Scientist: The binder covers a helix, a neighboring strand and the start of another helix on a bacterial UmuC domain-containing protein.

The target is: MIGLLDCNNFYVSCERLFDPKLLEKPVVILSNNDGCVISRSEEAKQIGIKMGEPFFKLKKFIIDHNISVLSSNYSFYGDISNRIMNILKKSLPIVEVYSIDEAFFILDIKNQRDDFGHKLAKKILKWTGIPVSIGLAKTKTLAKIANRVIKKKTPVPLLKNR

The starting minibinder is: DDDDDDDDFTPEEKKLLKKYEKVLDEYFDKLKKVFKKGKKIKKKVKKQLEKGLKKYLNAEEVKVDIYKSDETKSLFVNIFYDDEELIFSIQLQ

Predicted structure:
């Protein structure tokens, strides 16, 4: 089986690690200074903020909904990504890092109800504070589809279980 | 946000995604509603999902195993193709 790990709301989740004021509220991360939205909390998605929206179009909306707006910190996100990827590489024989927040891996499932992916997601959350989703499938394409379906079907605020 | 992006899908992959989404969207919302209400997942829903997947995937046999994990209180769907090969494991909640 091929697994695909995807970090949920990755940049927002990173920023929430050290700023508890960002928990349970709408948060957006901008590409640069006054750029475009590159990450959204689930609360921000629910009130209608779209990926890629320019900041200047959101000014009224930000005030009306008390939205937290942050500039990106890619060095920080890179550090957290490396920690997650190292947990994967220590837990699994074959890992292919795909992006800052995604990795493919190989898993040999011996039991039809093997919850290894679930346990791994829980371990990553416990050790890094970052919620992740893991899709398991026969091929990379099916694993990508699994993660896409999970993303659309699982609006879960996992950060409460710290 | 990486969660919403379609950037890595080829035209063939998008076509395949449409087939799975069409079937899964219809039944996964039903499963999540039953799970949120704390009700038992009925054999009828499992059989309907198996039938839909067989039709869309042009498969000879499809088996679906739906279960709850006590550790995370999550709902899982495992999909098996033709010869009991696990092809898909999805955590819904």
């Amino acid at each position: 089986m091929i697994g695909l790990l995807d970090c949920n709301n990755f940049y927002v989740s990173c920023e929430r690690l050290f700023d508890p004021k960002l928990l349970e509220k709408p948060v957006v991360i901008l590409s640069n200074n006054d750029g475009c939205v590159i990450s959204r909390s689930e609360e921000a998605k629910q009130i209608g903020i779209k990926m890629g929206e320019p900041f200047f179009k959101l000014k009224k909306f930000i005030i009306d909904h008390n939205i937290s707006v942050l500039s990106s910190n890619y060095s920080f996100y890179g550090d957290i990504s490396n920690r997650i990827m190292n947990i994967l590489k220590k837990s699994l024989p074959i890992v292919e890092v795909y992006s800052i927040d995604e990795a493919f891996f190989i898993l040999d499932i011996k039991n039809q109800r093997d919850d290894f992916g679930h346990k791994l997601a829980k371990k990553i959350l416990k050790w890094t504070g970052i919620p992740v989703s893991i899709g398991l499938a026969k091929t990379k394409t099916l694993a990508k589809i699994a993660n896409r379906v999970i993303k659309k079907k699982t609006p879960v605020p996992l950060l409460k279980n710290r | 946000d990486d969660d919403d992006d379609d950037d890595d899908f080829t035209p063939e992959e998008k076509k395949l995604l449409k087939k799975y989404e069409k079937v899964l969207d219809e039944y996964f919302d039903k499963l999540k509603k039953v799970f949120k209400k704390g009700k038992k997942i009925k054999k009828k829903v499992k059989k309907q999902l198996e039938k839909g997947l067989k039709k869309y995937l042009n498969a000879e046999e499809v088996k679906v195993d739906i279960y709850k994990s006590d550790e995370t209180k999550s709902l899982f769907v495992n999909i098996f193709y033709d010869d009991e090969e696990l092809i898909f494991s999805i955590q819904l909640q």

Colleague: Its second helix lies along target Thr141 to Lys153, and its third strand pairs with the backbone of target Leu136 and Lys138. All structures and outcomes here are predicted rather than measured, so real binding may differ.

Scientist: Take D1S/E85Q. Binder Asp1 grazes the target, while Glu85 forms a salt bridge with target Lys138.

Colleague: That ranks higher and becomes the best design so far. The pose shifts: binder Ser1 has no stable contact, while Gln85 meets target Met1 and pairs backbones with Lys138. Binder Glu84 and Leu86 gain packing on target Leu142, which may help, though neither mutation is isolated.

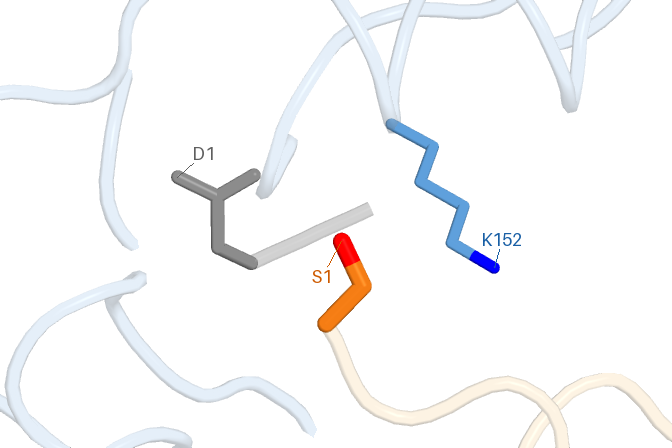
D1S near target Lys152, old binder overlaid on the new pose, with the old side chain gray, the new orange and target residues blue. The close-ups each come from a single predicted structure, whose polar contacts are dashed; the discussion ignores those that don't recur across predictions.

Scientist: And E21K/I66M/I87V/S89F? In order, the old residues bridge to target Lys152, brush Arg113, pair with Leu136 and hydrogen-bond to His118.

Colleague: It is less likely to bind, by the model, and is dropped. The binder cannot be placed reliably, so contacts offer no explanation.

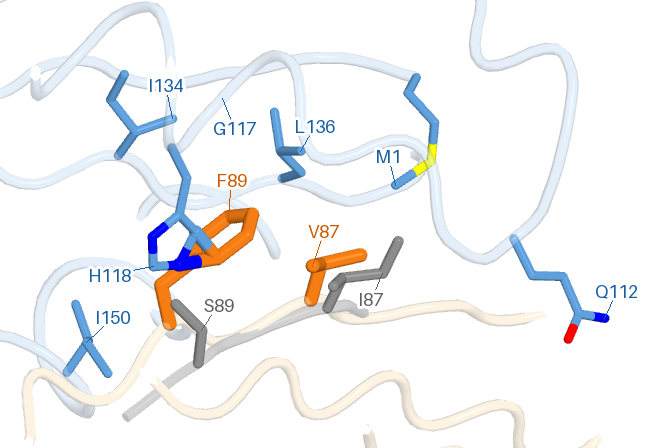
S89F and I87V with target Met1, His118 and Leu136.

Scientist: What about E21T alone, at that salt bridge to target Lys152?

Colleague: It ranks about the same, so binder Glu21 stays. Threonine only skims target Val149, suggesting the bridge is dispensable.

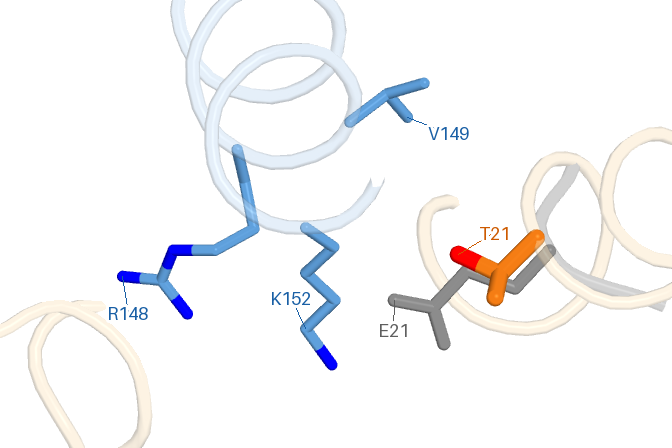
E21T with target Arg148, Val149 and Lys152.

Scientist: The next step is L86I. Binder Leu86 rests against target Leu142 and Ala146.

Colleague: This is far superior by the score and is carried forward. Isoleucine keeps both contacts and adds target Ala137 and Ile145. Branching closer to the backbone probably fits this hydrophobic patch more snugly.

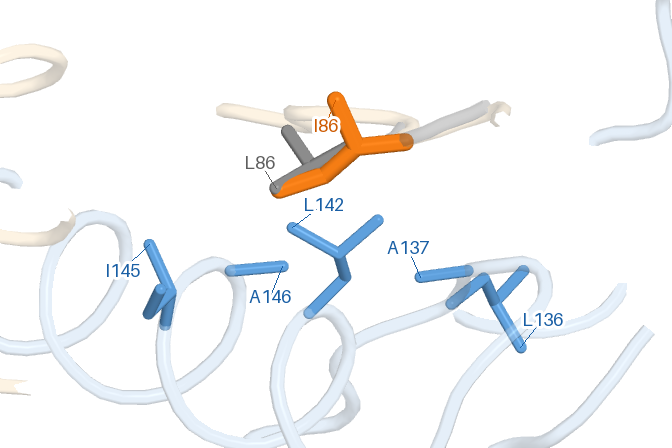
L86I with target Ala137, Leu142, Ile145 and Ala146.

Scientist: How does E13L/F28D/Y67E/F80T fare? Binder Glu13 bonds to target Thr141 and Lys144, and the three rings cover target Val149, Lys153, Arg113 and Gln112.

Colleague: It ranks lower and is set aside. Binder Glu67 gains a salt bridge to target Arg113 but sits near the acidic Asp114 and Asp115. Binder Leu13 offers only packing, while Asp28 and Thr80 disengage. Any of these could contribute.

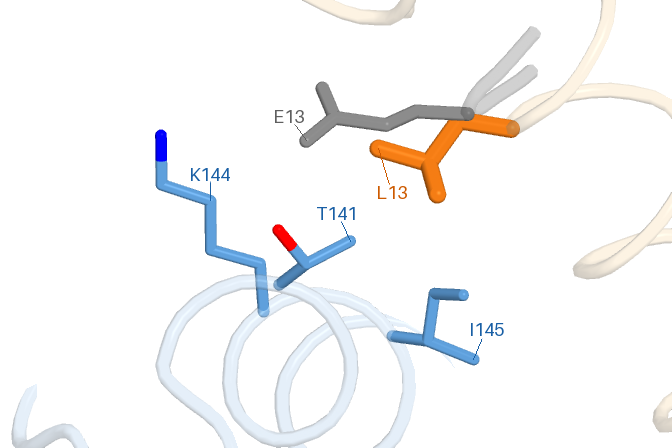
E13L with target Thr141, Lys144 and Ile145.

Scientist: And I66Q/S74N? Binder Ile66 scarcely reaches target Arg113, and Ser74 hydrogen-bonds to target His118.

Colleague: The pair is computed to be strongly unfavorable and is discarded. Neither new residue holds a contact, and binder Asp65 and Tyr67 let go of target Arg113. The sheet may sit less well.

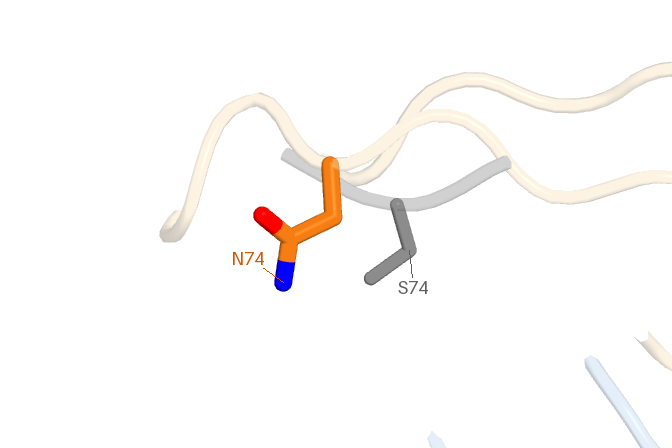
S74N, with the old binder overlaid on the new pose.

Scientist: L16A changes a binder leucine lying against target Ile145. What happens?

Colleague: The design ranks far lower, so leucine remains. Alanine hardly reaches that isoleucine and is probably too short to bury it.

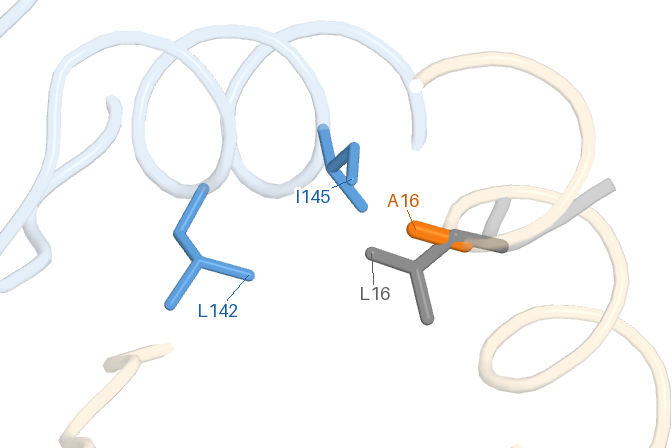
L16A with target Leu142 and Ile145.

Scientist: Consider D2E/D8P. Binder Asp2 bridges to target Arg40. Binder Asp8, near target Glu102, makes a backbone hydrogen bond to target Lys144.

Colleague: By the model, this is much less likely to bind, and it is not kept. Binder Glu2 moves to target Asn9, Phe10 and Ser39. The proline loses the backbone bond, and binder Asp6 loses its bridge to target Arg148. Those losses may outweigh the gains.

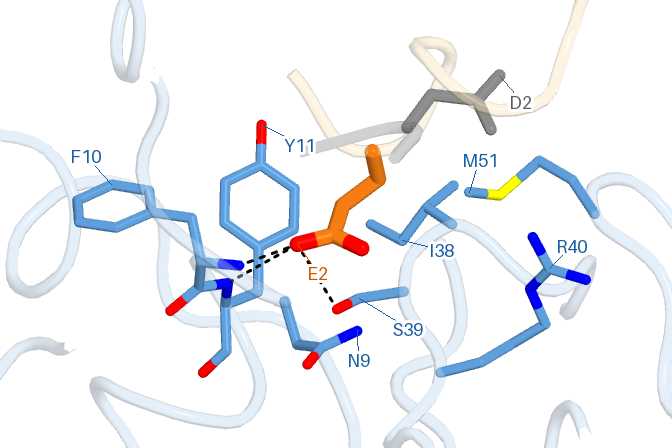
D2E with target Asn9, Phe10, Ser39 and Arg40.

Scientist: What of I90L, where the binder leans on target Lys153?

Colleague: The ranking is essentially unchanged, and isoleucine stays. Leucine makes the same contact, plausibly because its size and hydrophobicity are similar.

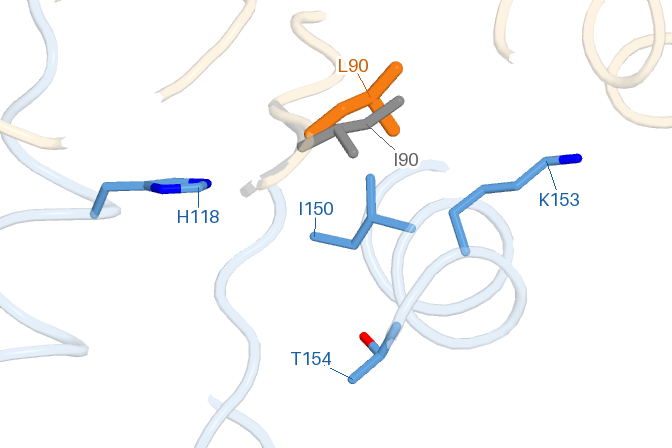
I90L with target Ile150 and Lys153.

Scientist: And E84G? Binder Glu84 sits against target Leu142.

Colleague: It is far inferior by the score and is dropped. Glycine merely grazes target Lys138, and several contacts with target His118 vanish. Removing the side chain may both cost packing and loosen the strand.

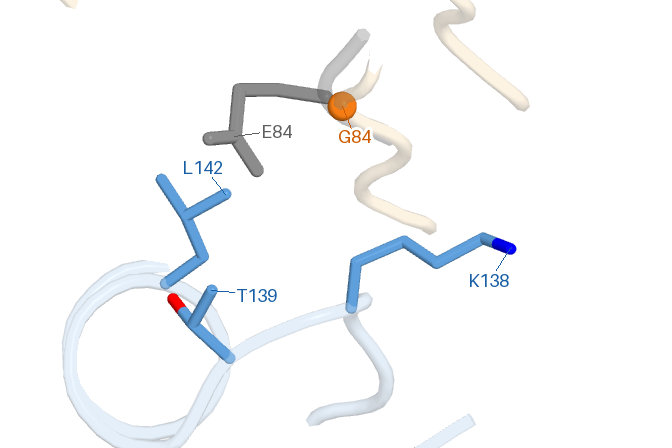
E84G with target Lys138, Thr139 and Leu142.

Scientist: The next step is Y20F. Binder Tyr20 covers target Leu142 and Ile145.

Colleague: That is computed to be favorable and joins the best design so far. The ring keeps both contacts, and binder Tyr81 now also meets target Leu142. This nonpolar surface probably prefers a ring without a hydroxyl.

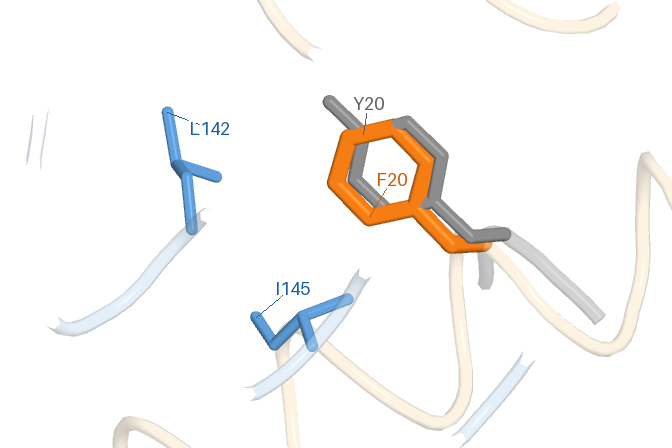
Y20F with target Leu142 and Ile145.

Scientist: How about F76T/D83G/S89L/Q91P? Binder Phe76 lies on target Asp115 and His118, and binder Ser89 hydrogen-bonds to that histidine. Binder Asp83 and Gln91 lightly touch target Lys138 and His118, respectively.

Colleague: The set ranks higher, and all four are kept. Binder Leu89 nestles among target Gly117, His118, Ile134 and Leu136, while binder Thr76 hydrogen-bonds to the histidine. The glycine's backbone bonds to target Lys138, and the proline rests on target Thr154. Filling a hydrophobic site while still giving the histidine polar partners may help, but no single mutation can be credited.

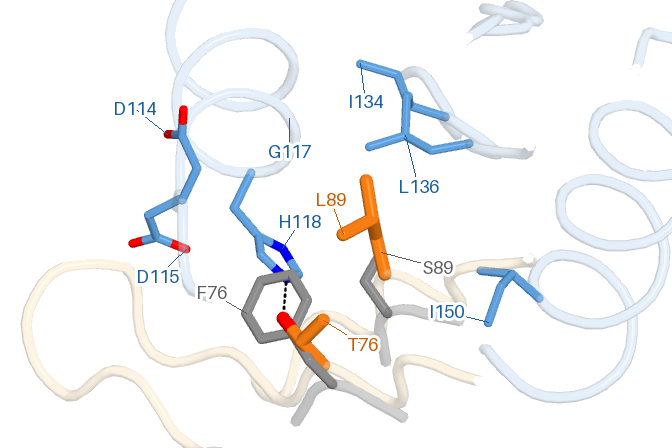
S89L and F76T with target His118, Ile134 and Leu136.

Scientist: And F20Q/Y67F/E71Q/Q85T? Binder Phe20 covers target Leu142 and Ile145, Tyr67 contacts target Arg113 and Asp114, Glu71 bridges to target Lys119, and Gln85 pairs with target Lys138.

Colleague: It ranks much lower and is discarded. No dependable pose emerges, so blaming the polar glutamine facing target Leu142 would be a guess.

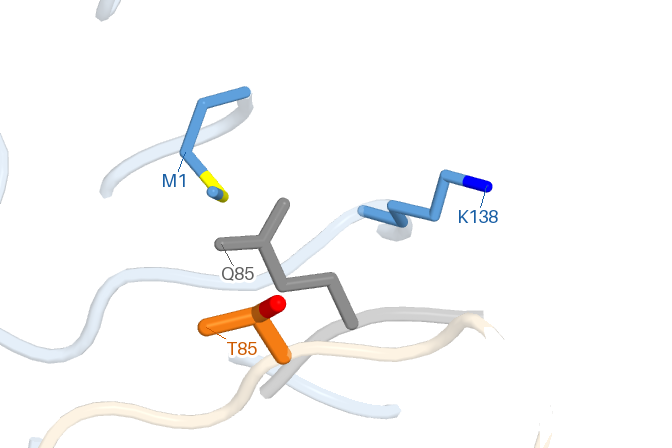
Q85T with target Met1 and Lys138.

Scientist: Take D3S/L75I/F88T/Q93K. Binder Phe88 presses on target Ala146, Val149 and Ile150, and the others make glancing contacts.

Colleague: This is computed to be highly unfavorable, so none is retained. Binder Ile75 gains a backbone bond to target His118, but binder Ser3 and Lys93 hold nothing, and Thr88 misses target Val149. Losing the large ring is a plausible cause, though not an isolated one.

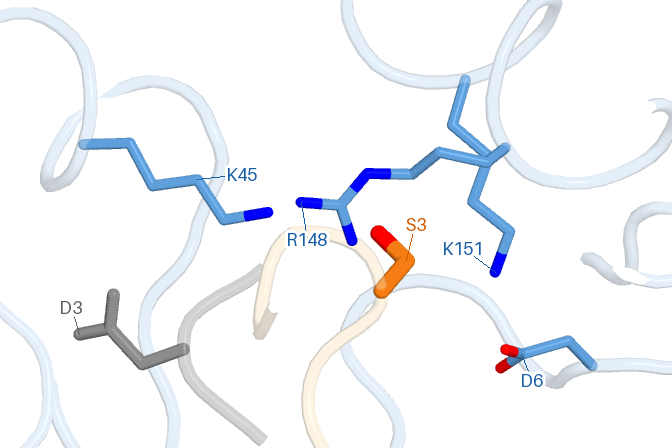
D3S near target Asp6, Lys45 and Lys151, with the old binder overlaid on the new pose.

Scientist: What does K73E do? Binder Lys73 has no lasting target contact.

Colleague: It comes out about level, and lysine stays. Glutamate finds no partner either, which may be why the charge reversal matters little.

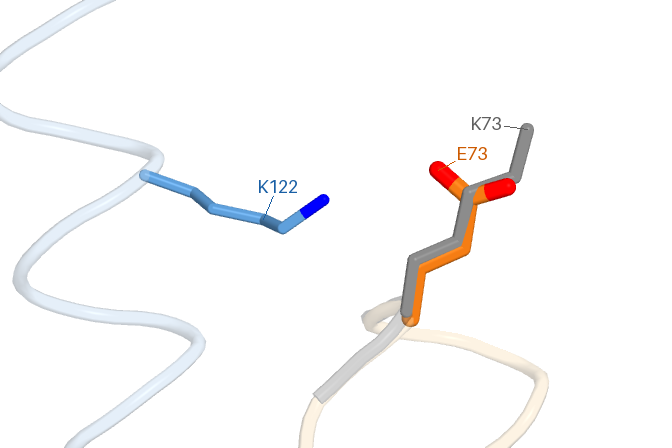
K73E with target Lys122.

Scientist: And L17V/L24Y/F28Y/L89I? Binder Leu17 touches target Ile145 and Arg148, Leu24 grazes target Val149, Phe28 spans target Val149, Ile150 and Lys153, and Leu89 fills the site beside target Ile134.

Colleague: The model finds it far less likely to bind, and it is dropped. Binder Tyr24 gains packing, but Tyr28 disengages, Val17 loses target Arg148, and Ile89 no longer reaches target Ile134 or Leu136. Poorer packing overall is the likely reason.

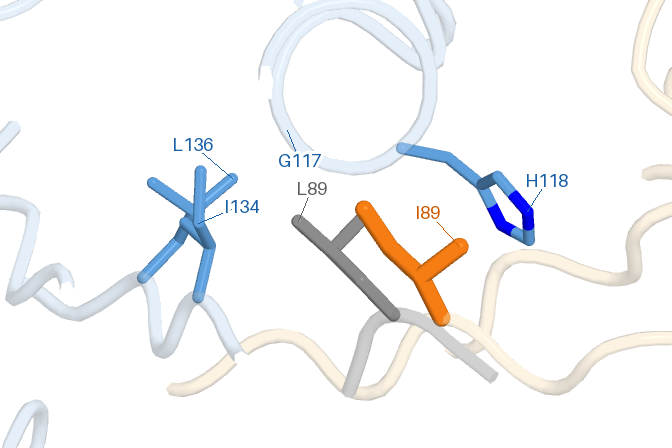
L89I with target His118, Ile134 and Leu136.

Scientist: What about D6Y/F28Y? Binder Asp6 bridges to target Arg148, and binder Phe28 sits as before.

Colleague: It ranks about equal and is not adopted. Binder Tyr6 lies against target Arg148, and Tyr28 keeps only target Lys153. New packing may offset the losses, which hints that F28Y alone does not explain the previous step.

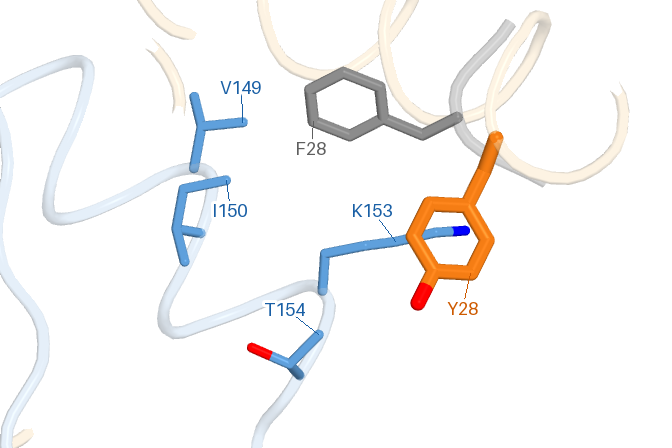
F28Y with target Val149, Ile150 and Lys153.

Scientist: And L16F/P91E? Binder Leu16 contacts target Ile145, and Pro91 rests on target Thr154.

Colleague: The pair is inferior by the score and is set aside. Phenylalanine adds target Leu142, but glutamate makes only faint contacts, and binder Ile90 leaves target Ile150. The strand's end may be less settled, though either mutation could be responsible.

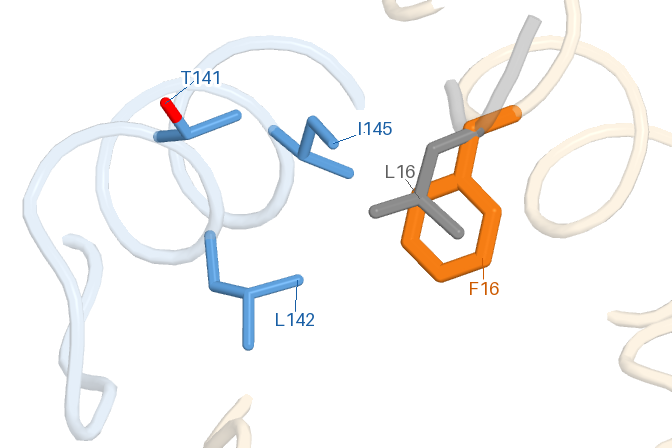
L16F with target Thr141, Leu142 and Ile145.

Scientist: Which design is best overall?

Colleague: The one carrying D1S/Y20F/F76T/D83G/E85Q/L86I/S89L/Q91P. It ranks far higher than the start, with a confidently predicted interface.

Its sequence is: SDDDDDDDFTPEEKKLLKKFEKVLDEYFDKLKKVFKKGKKIKKKVKKQLEKGLKKYLNAEEVKVDIYKSDETKSLTVNIFYDGEQIIFLIPLQ

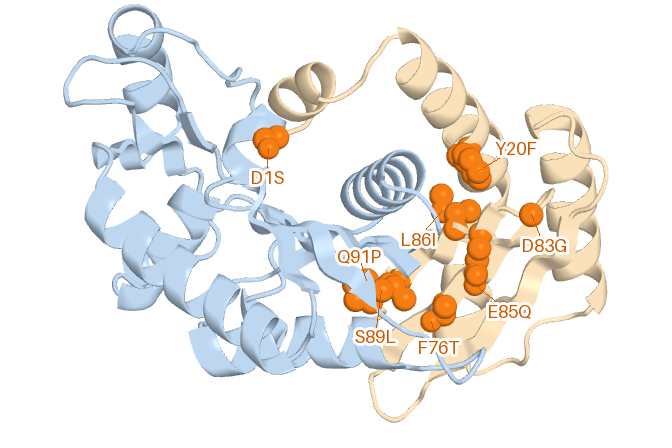
The final complex, target pale blue and binder pale orange, with side chains changed from the start as orange spheres.

Scientist: So what does this target want from a binder?

Colleague: The predictions favor hydrophobic cover along target Leu142, Ile145, Ala146, Val149 and Ile150, supplied by binder Leu16, Phe20, Ile86 and probably Phe88. Single mutations support the first three: leucine over alanine, phenylalanine over tyrosine, and isoleucine over leucine.

They also favor a strand pairing with target Leu136 and Lys138 through binder Gln85 and Ile87. On evidence from combined mutations, binder position 89 suits a leucine reaching target Ile134, and positions 74 and 76 suit small hydroxyl side chains beside target His118.

Charge at binder positions 21 and 73 appears to matter little. The predictions argue against shortening binder Leu16 or putting glycine at 84 and, less certainly, against proline at 8 or swapping the interface's aromatic rings at 20, 28 and 88 for smaller polar side chains.